# An antibody Fv against Peptidase B

The target is Peptidase B from Enterobacterales: MTTETMQITLSHQPADARWGEKALLSTNNDGITIHLTGNGKLGAIQRAARKIDGQGIRQVTLAGEGWGLEQSWAFWQGFRGPKGQRSVEWPQLSADDRQELDRRLKIVDWVRDTINMPAEDLGPEQLRPAPLT

The starting Fv, with each chain numbered sequentially: VH: EVQLVESGGGLVKPGGSLKLSCAASGFTISNQLMSWVRQTPEKRLELVAHIGFNGDYTYYPDTVKGRFTISRDNAKNTLYLQMSSLKSEDTAMYYCTRSLFIMFTPDYWGQGTTLTVSS VL: DIVMTQSHKFMSTSVGDRVSITCKASQDIEGDLAWYQQRPGQSPKLLIYSASVRHTGVPDRFTGSGSGTDFTFTISSVQAEDLAVYYCQQSEDEAYTFGGGTKLEIK

Folding the sequences together gives this model.
């Protein structure tokens, strides 16, 4: 049996009052909504993603409107953890934006793989740190 | 109706082990943040352990890390807390809790089961 | 860990009075705060979450307010059954912590 992914949507409308004044998150039968009603919307996405990860949710789909490159990247920054497998079904992005997302994802994986390599596999040229963007 | 019923508490000597159980009914624990929270004799409430949606995600505060293991059996709708290397400061009422979905807020608490660690 | 401080361990009041219980967080927790009632011999019961939202079935005489680090729980007209210990809890993340509790005594 496959585990269904959690649908994550964005909204610029406030959540229903039962979630709290200025609530960051709300849920329904279809998934989780991140409510972007304040300042620093990319930071809010990142904070929302950390809360979602803290529930032990590991498989998500970024669904609906508003998931561009920077929003998708902000979500990943909050959703990624030090250990464990995570799965994100990314939104439809332009070819250029998808290429940039993949580049950012690969740079992070490169740094983690280098740190975890056995010492005998790391010569002088392999110890160069990955560039930050 | 939602019910959480803890069992397995008792008197244990320091260094001993004990396993607590929590039978849940009225909801399915597999898609819930489930937790153990204890109340000391001084009436302080302390988080002991979480288990998340994915059973391989667990959290323990440093006071119990390495000594306690939270687990669940989704087929039996039952939560467990395996405790080892017990200390006198582990003496408490142990509550099974369910949190509000997507929040770190226990909204339902069982009746509790008492652990006493004493020579 | 985020330390939650309830400065009054005991408060004494009378039926019909307005009483407020305070809670202070050691760092900014925005609105991620809950209030619990524990009557004698009972388990804790969630009253307020997200600083100000009443949980289902909680009477409207119970209210919560505050944000950041300073939070207040108010009973607008105390009733005899409100004899209990009241705990605050930060719900900012998975490492959540509780205040030490405030016991409300009814004269």
């Amino acid at each position: 049996m496959t585990t269904e992914t959690m649908q994550i949507t964005l909204s610029h409308q406030p959540a229903d009052a039962r979630w709290g004044e200025k609530a960051l998150l709300s849920t329904n039968n279809d998934g989780i909504t991140i409510h972007l009603t304040g300042n620093g919307k990319l930071g809010a996405i990142q904070r929302a993603a950390r809360k979602i990860d803290g529930q032990g949710i590991r498989q998500v789909t970024l669904a609906g409107e508003g998931w561009g490159l920077e929003q998708s990247w902000a979500f990943w920054q909050g959703f990624r953890g030090p250990k464990g497998q995570r799965s994100v079904e990314w939104p439809q992005l332009s070819a250029d934006d998808r290429q940039e997302l993949d580049r950012r994802l690969k740079i992070v994986d490169w740094v983690r793989d280098t740190i975890n390599m056995p010492a005998e596999d790391l010569g002088p040229e392999q110890l160069r740190p990955a560039p930050l963007t | 109706e939602v019910q959480l019923v803890e069992s397995g508490g008792g008197l244990v000597k320091p260094g001993g082990s004990l396993k607590l159980s929590c039978a849940a009914s009225g909801f399915t624990i597999s898609n819930q943040l489930m937790s153990w929270v204890r109340q000391t004799p001084e009436k302080r409430l302390e988080l002991v352990a979480h288990i998340g949606f994915n059973g391989d995600y667990t959290y323990y505060p440093d006071t119990v890390k390495g000594r306690f293991t939270i687990s669940r059996d989704n087929a039996k709708n039952t939560l467990y807390l395996q405790m080892s290397s017990l200390k006198s400061e582990d003496t408490a009422m142990y509550y099974c809790t369910r949190s509000l979905f997507i929040m770190f807020t226990p909204d339902y608490w069982g009746q509790g089961t008492t652990l006493t660690v004493s020579s | 860990d985020i330390v939650m401080t309830q400065s009054h361990k005991f408060m004494s009041t009378s039926v019909g009075d307005r009483v407020s219980i305070t809670c202070k967080a050691s760092q900014d927790i925005e609105g991620d705060l809950a209030w619990y009632q524990q009557r004698p011999g009972q388990s804790p019961k969630l009253l307020i979450y997200s600083a100000s939202v009443r949980h289902t079935g909680v009477p409207d005489r119970f209210t919560g307010s505050g944000s950041g680090t300073d939070f207040t729980f108010t009973i607008s007209s105390v009733q005899a059954e409100d004899l209990a210990v009241y705990y605050c809890q930060q719900s900012e993340d998975e490492a959540y912590t509780f205040g030490g509790g405030t016991k409300l005594e009814i004269k």

All structures and binding changes here come from computer prediction, and none has been measured in the lab.

## Heavy CDR3

We begin with heavy Phe104→Asn, and predicted binding is unchanged. The phenylalanine lies against target Gly54 and Gln55, at the end of a helix, whereas the smaller, polar asparagine only grazes Gln55. Heavy Leu33 also loses touch with target Gln55, and heavy Ile102 with target Ile32. The ring appears dispensable, and we keep the starting design as our template.

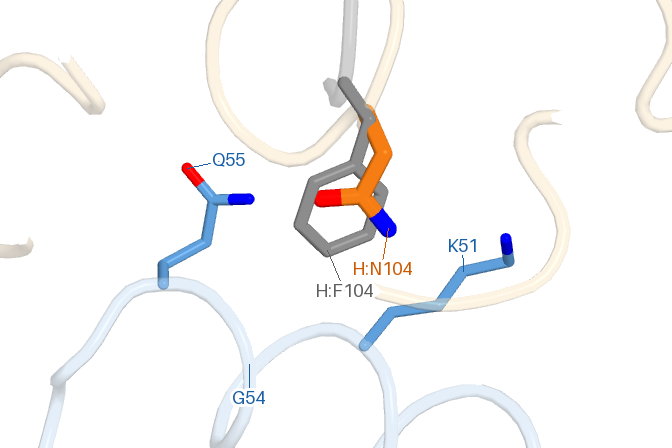
Heavy Phe104→Asn beside target Lys51, Gly54 and Gln55, with the old side chain in gray, the new one in orange and target residues in blue. In every panel, a dashed line is a polar contact in that particular model; the text goes by what most predictions agree on, which may be fewer bonds.

Next door, heavy Met103→Val is predicted to be neutral. Methionine rests on target Trp19 and makes a backbone hydrogen bond to target Gln55. The shorter valine gives up both and just brushes Gln55. Heavy Phe53 picks up a contact with target Thr2, which might compensate, and the template stays as it is.

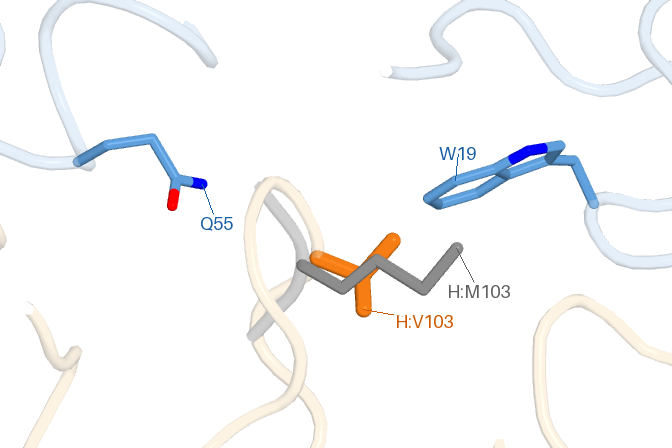
Heavy Met103→Val with target Trp19 and Gln55.

## Light CDR1 and CDR3

With light Gly31→Val, predicted binding is improved. The glycine in CDR1 has no lasting contact, but valine reaches Lys22 in a target loop. Remember that lysine carries a long hydrocarbon stem beneath its charge, so a small hydrophobic neighbor can plausibly settle against it. This mutant becomes the template.

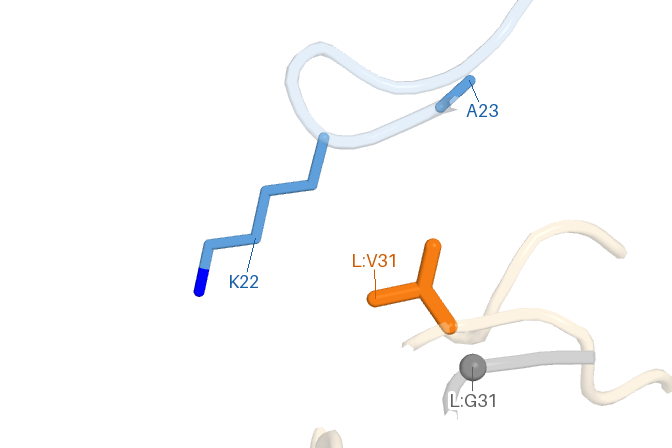
Light Gly31→Val with target Lys22 and Ala23.

Over in CDR3, light Glu94→His ranks level with the template. Both side chains merely skim target Gly54, so there seems to be little here for the edit to disturb. We keep the glutamate.

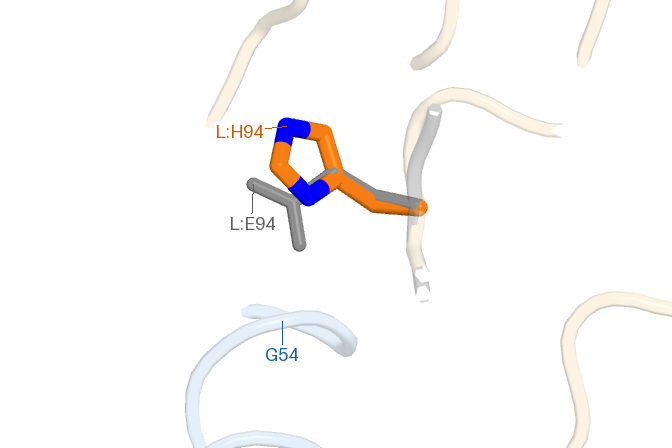
Light Glu94→His beside target Gly54.

## Around target Lys51 and Gln55

Now heavy Phe104→Asn returns, this time with light Val31 present, and again it is predicted to be neutral. In this template the ring covers target Lys51 as well as Gly54 and Gln55. Asparagine trades that packing for a hydrogen bond to Gln55, a natural pairing of amides. The exchange looks even, and phenylalanine stays.

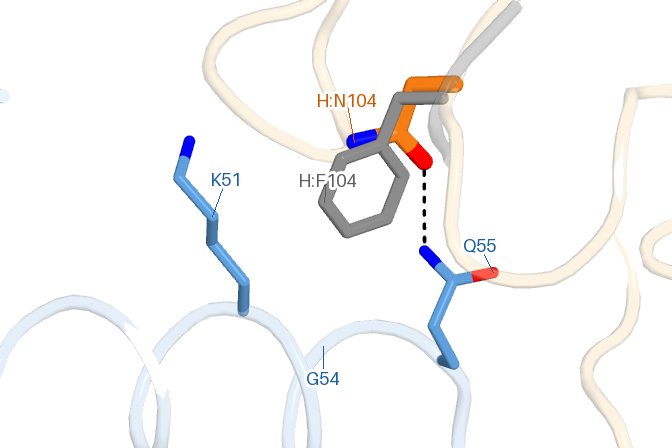
Heavy Phe104→Asn with target Lys51, Gly54 and Gln55.

The next mutant combines light Ser91→Leu with light Glu92→Asp, and it scores below the template. Glu92 holds target Lys51 through a backbone hydrogen bond and a salt bridge; aspartate, with the same charge but a shorter reach, keeps neither. At light position 91, a faint contact with target Lys51 becomes a faint one with Gln55. Farther off, heavy Phe53 loses its backbone pairing with target Gln55 and its contact with Ile57. The looser hold on the lysine is a plausible cause, but we cannot separate the edits, and we drop both.

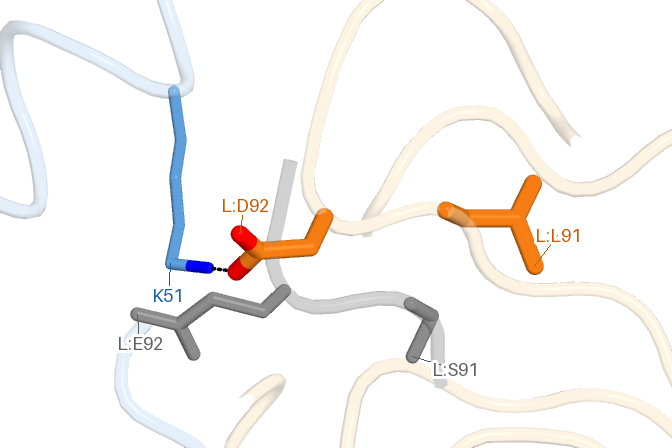
Light Ser91→Leu and Glu92→Asp near target Lys51.

## Heavy CDR3 and CDR1

Heavy Leu100→Ile is predicted to be beneficial. Yet neither residue makes a stable contact with the target. What changes is the neighbor, heavy Phe101, which now leans on target Ile57. Isoleucine branches close to the backbone, so perhaps it nudges CDR3 into a more suitable shape. We carry Ile100 forward in the template.

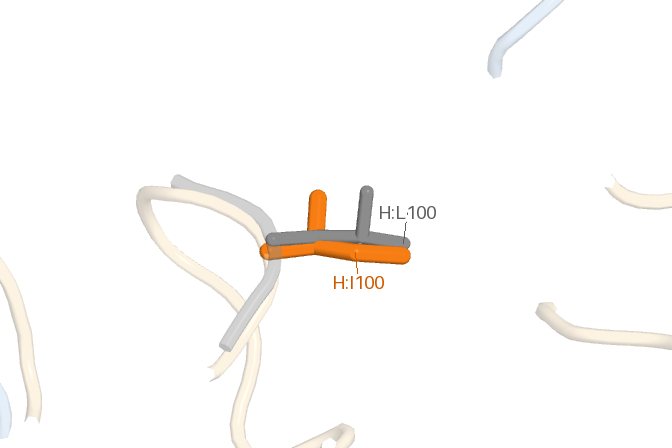
Heavy Leu100→Ile, with no target residue near enough to be drawn.

When heavy Leu33→Thr is paired with heavy Ile102→Trp, predicted binding is sharply reduced. Ile102 nestles among target Leu25, Thr27, Ile32 and Ile52, a largely hydrophobic patch formed by strands and a helix, and makes a backbone hydrogen bond to target Gln55. Tryptophan keeps only Thr27 from that set and lies against target Trp19, as though too bulky for the site.

In CDR1, Thr33 sits closer to target Gln55 than the leucine does, and heavy His50 gains a hydrogen bond to the backbone of target Gly54. But heavy Phe53 and Asn54 let go of target Gly56, and heavy Phe101 leaves target Ile57. Tryptophan is the likelier culprit, though it is not tested alone. Neither edit is kept.

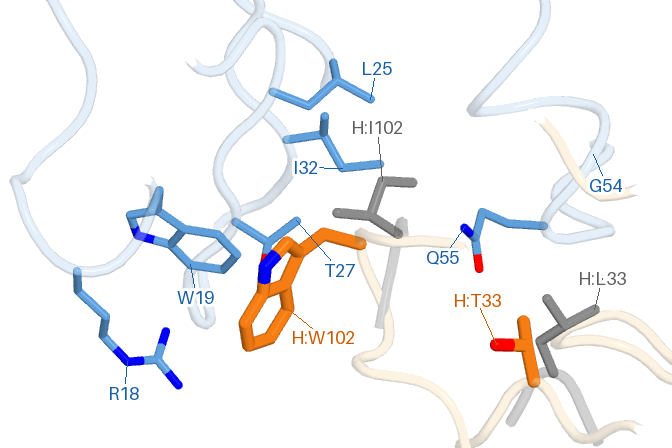
Heavy Leu33→Thr and Ile102→Trp among target Trp19, Leu25, Thr27, Ile32 and Gln55.

## Heavy and light CDR2

Heavy Gly55→Asp leaves predicted binding unchanged. Neither residue engages the target, so the new charge has no partner there. Elsewhere, heavy Leu33 settles on target Gln55 and heavy Phe53 on target Met6, while heavy Phe104 slips off target Lys51. The template keeps its glycine.

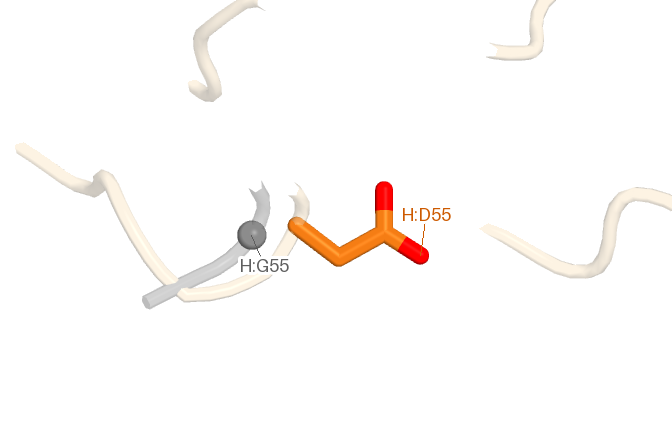
Heavy Gly55→Asp, with no target residue within drawing range.

Light Val53→Gly ranks worse than the template. Either residue sits only loosely against the target stretch from Ala17 to Gly20. In the mutant, light Tyr49 gains packing with target Arg18 and Trp19, and light Ser52 bonds to the backbone of target Glu21, but light Glu92 loses its salt bridge to target Lys51. That distant loss, or the extra flexibility of glycine, may outweigh the gains. Valine stays.

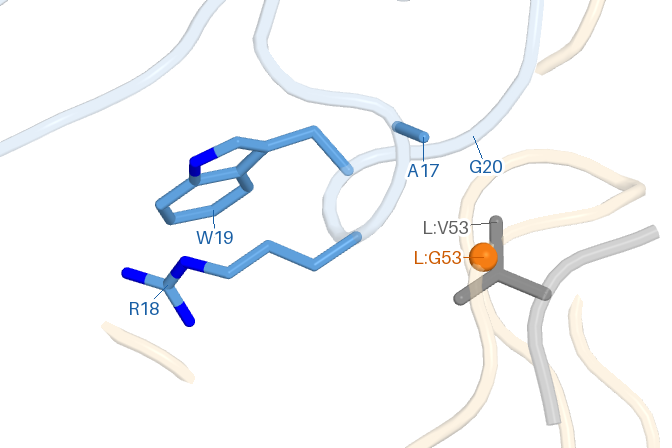
Light Val53→Gly alongside target Ala17, Arg18, Trp19 and Gly20.

## Heavy CDR2 and the target loop

Heavy Gly52→Glu is predicted to be deleterious. Where glycine hardly meets target Gln55, glutamate presses against both Gln55 and Gly56, and the backbone hydrogen bond between heavy Asn54 and target Gly56 disappears. The added side chain probably props the backbones apart, so more contact need not mean a better fit. We set this mutant aside.

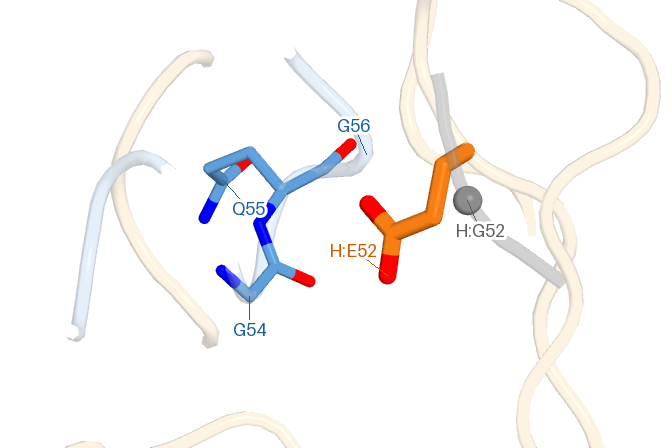
Heavy Gly52→Glu with target Gly54, Gln55 and Gly56.

Now take heavy Asn54→Pro together with heavy Gly55→Asp: this mutant scores far above the template. Before the edits, Asn54 pairs with the backbone of target Gly56 and rests on Arg58. Afterwards, Pro54 lies against target Ile57, and the previously idle heavy position 55 takes over, with Asp55 making the backbone bond and contacting both Gly56 and Arg58. Heavy Phe53 and Phe101 leave target Ile57, and Phe53 also leaves Gly56, while both, along with heavy Leu33, gain interactions with target Gln55.

Recall that Asp55 alone is neutral on this same template. Proline restricts the backbone, so it may reshape the turn and present the aspartate to the target. We have no mutant with proline alone to tell us whether it needs that partner. Both edits enter the template.

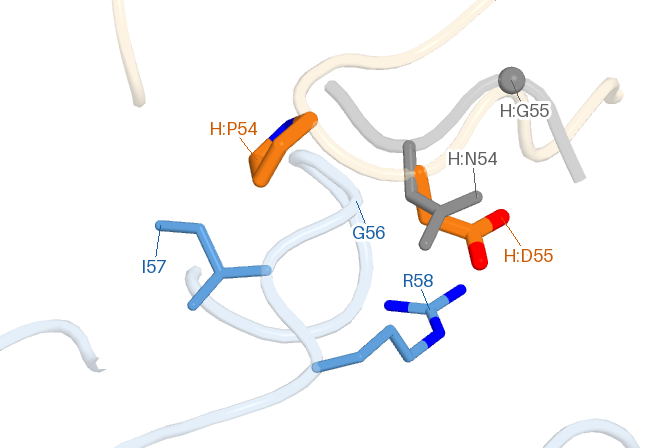
Heavy Asn54→Pro and Gly55→Asp against target Gly56, Ile57 and Arg58.

From here, heavy Asp55→Leu reduces predicted binding. Leucine preserves the backbone bond to target Gly56 and the contact with Arg58, but no longer fits snugly against Gly56, while heavy Ile102 regains target Ile32. A small acidic residue may simply suit this turn and the nearby arginine better, although no salt bridge is modelled. Aspartate stays.

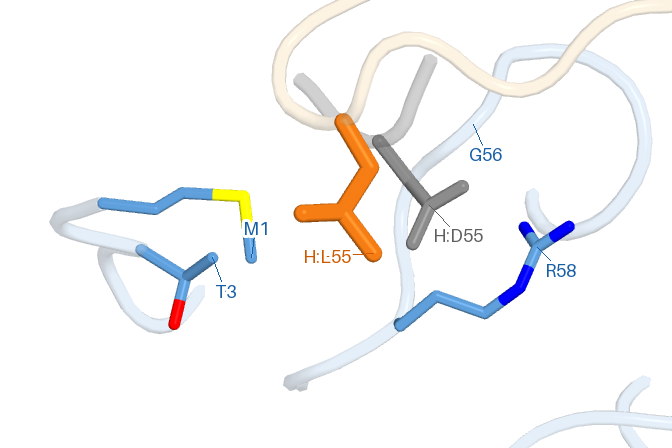
Heavy Asp55→Leu near target Met1, Thr3, Gly56 and Arg58.

The mutant with heavy Phe53→Gln and heavy Ile102→Trp ranks far worse. In the template, both positions make backbone hydrogen bonds with target Gln55, and Ile102 also fits against target Leu25 and Ile52. The mutant cannot be placed reliably on the target, so we have no new contacts to interpret. Both mutants containing Trp102 fall steeply, which casts suspicion on it, but each carries another edit. We keep the template.

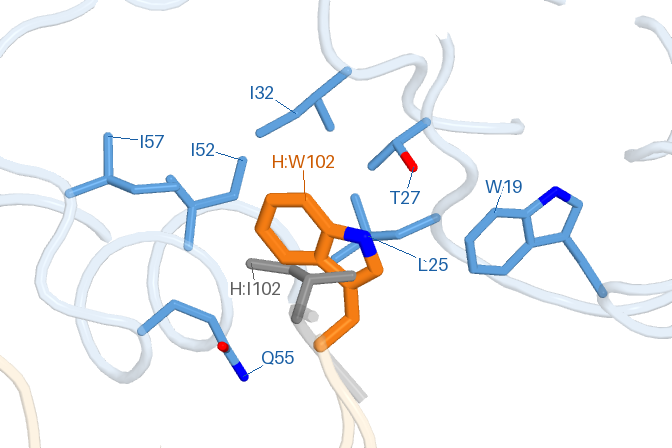
Heavy Ile102→Trp among target Trp19, Leu25, Thr27, Ile32, Ile52, Gln55 and Ile57.

## What the target asks of a binder

The best design carries light Gly31→Val and heavy Leu100→Ile, Asn54→Pro and Gly55→Asp. It ranks far better than the start, and its interface is predicted with confidence.

Its sequence is: VH: EVQLVESGGGLVKPGGSLKLSCAASGFTISNQLMSWVRQTPEKRLELVAHIGFPDDYTYYPDTVKGRFTISRDNAKNTLYLQMSSLKSEDTAMYYCTRSIFIMFTPDYWGQGTTLTVSS VL: DIVMTQSHKFMSTSVGDRVSITCKASQDIEVDLAWYQQRPGQSPKLLIYSASVRHTGVPDRFTGSGSGTDFTFTISSVQAEDLAVYYCQQSEDEAYTFGGGTKLEIK

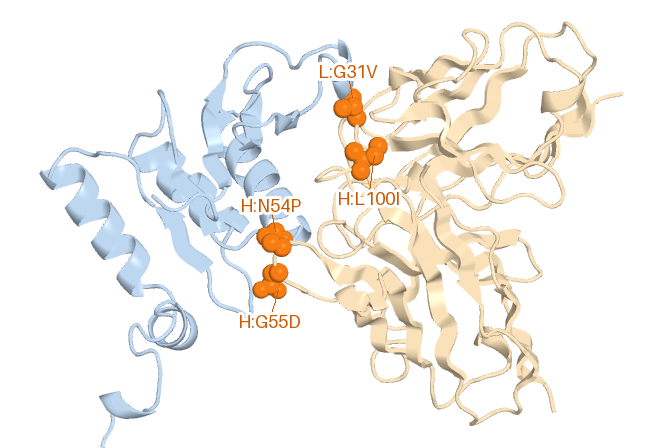
The whole final complex, with the target in pale blue, the binder in pale orange and side chains that differ from the start as orange spheres.

The predictions favor a close backbone fit to target Gln55 and Gly56. Heavy CDR2 supplies it with Phe53, a rigid Pro54 against target Ile57, and a small acidic Asp55 beside target Arg58. In heavy CDR3, they favor a compact hydrophobic Ile102 against target Leu25 and Ile52, with Phe101 covering target Thr27 and Ile32, and a branched Ile100 next to it. Heavy positions 103 and 104 tolerate the smaller residues tried.

On the light chain, the favored design meets the target's basic helix with acids: Glu30 pairs with target Arg47, Asp32 with Lys51, and the apparently replaceable Glu94 with Arg50. Light Glu92 adds a backbone bond to target Lys51, and light Val31 offers a small hydrophobic surface to target Lys22.

The predictions argue against crowding heavy position 52 with glutamate, putting leucine at heavy 55, or stripping light Val53 to glycine. With less certainty about the individual edits, they also discourage tryptophan at heavy 102 and the combination of light Leu91 with Asp92.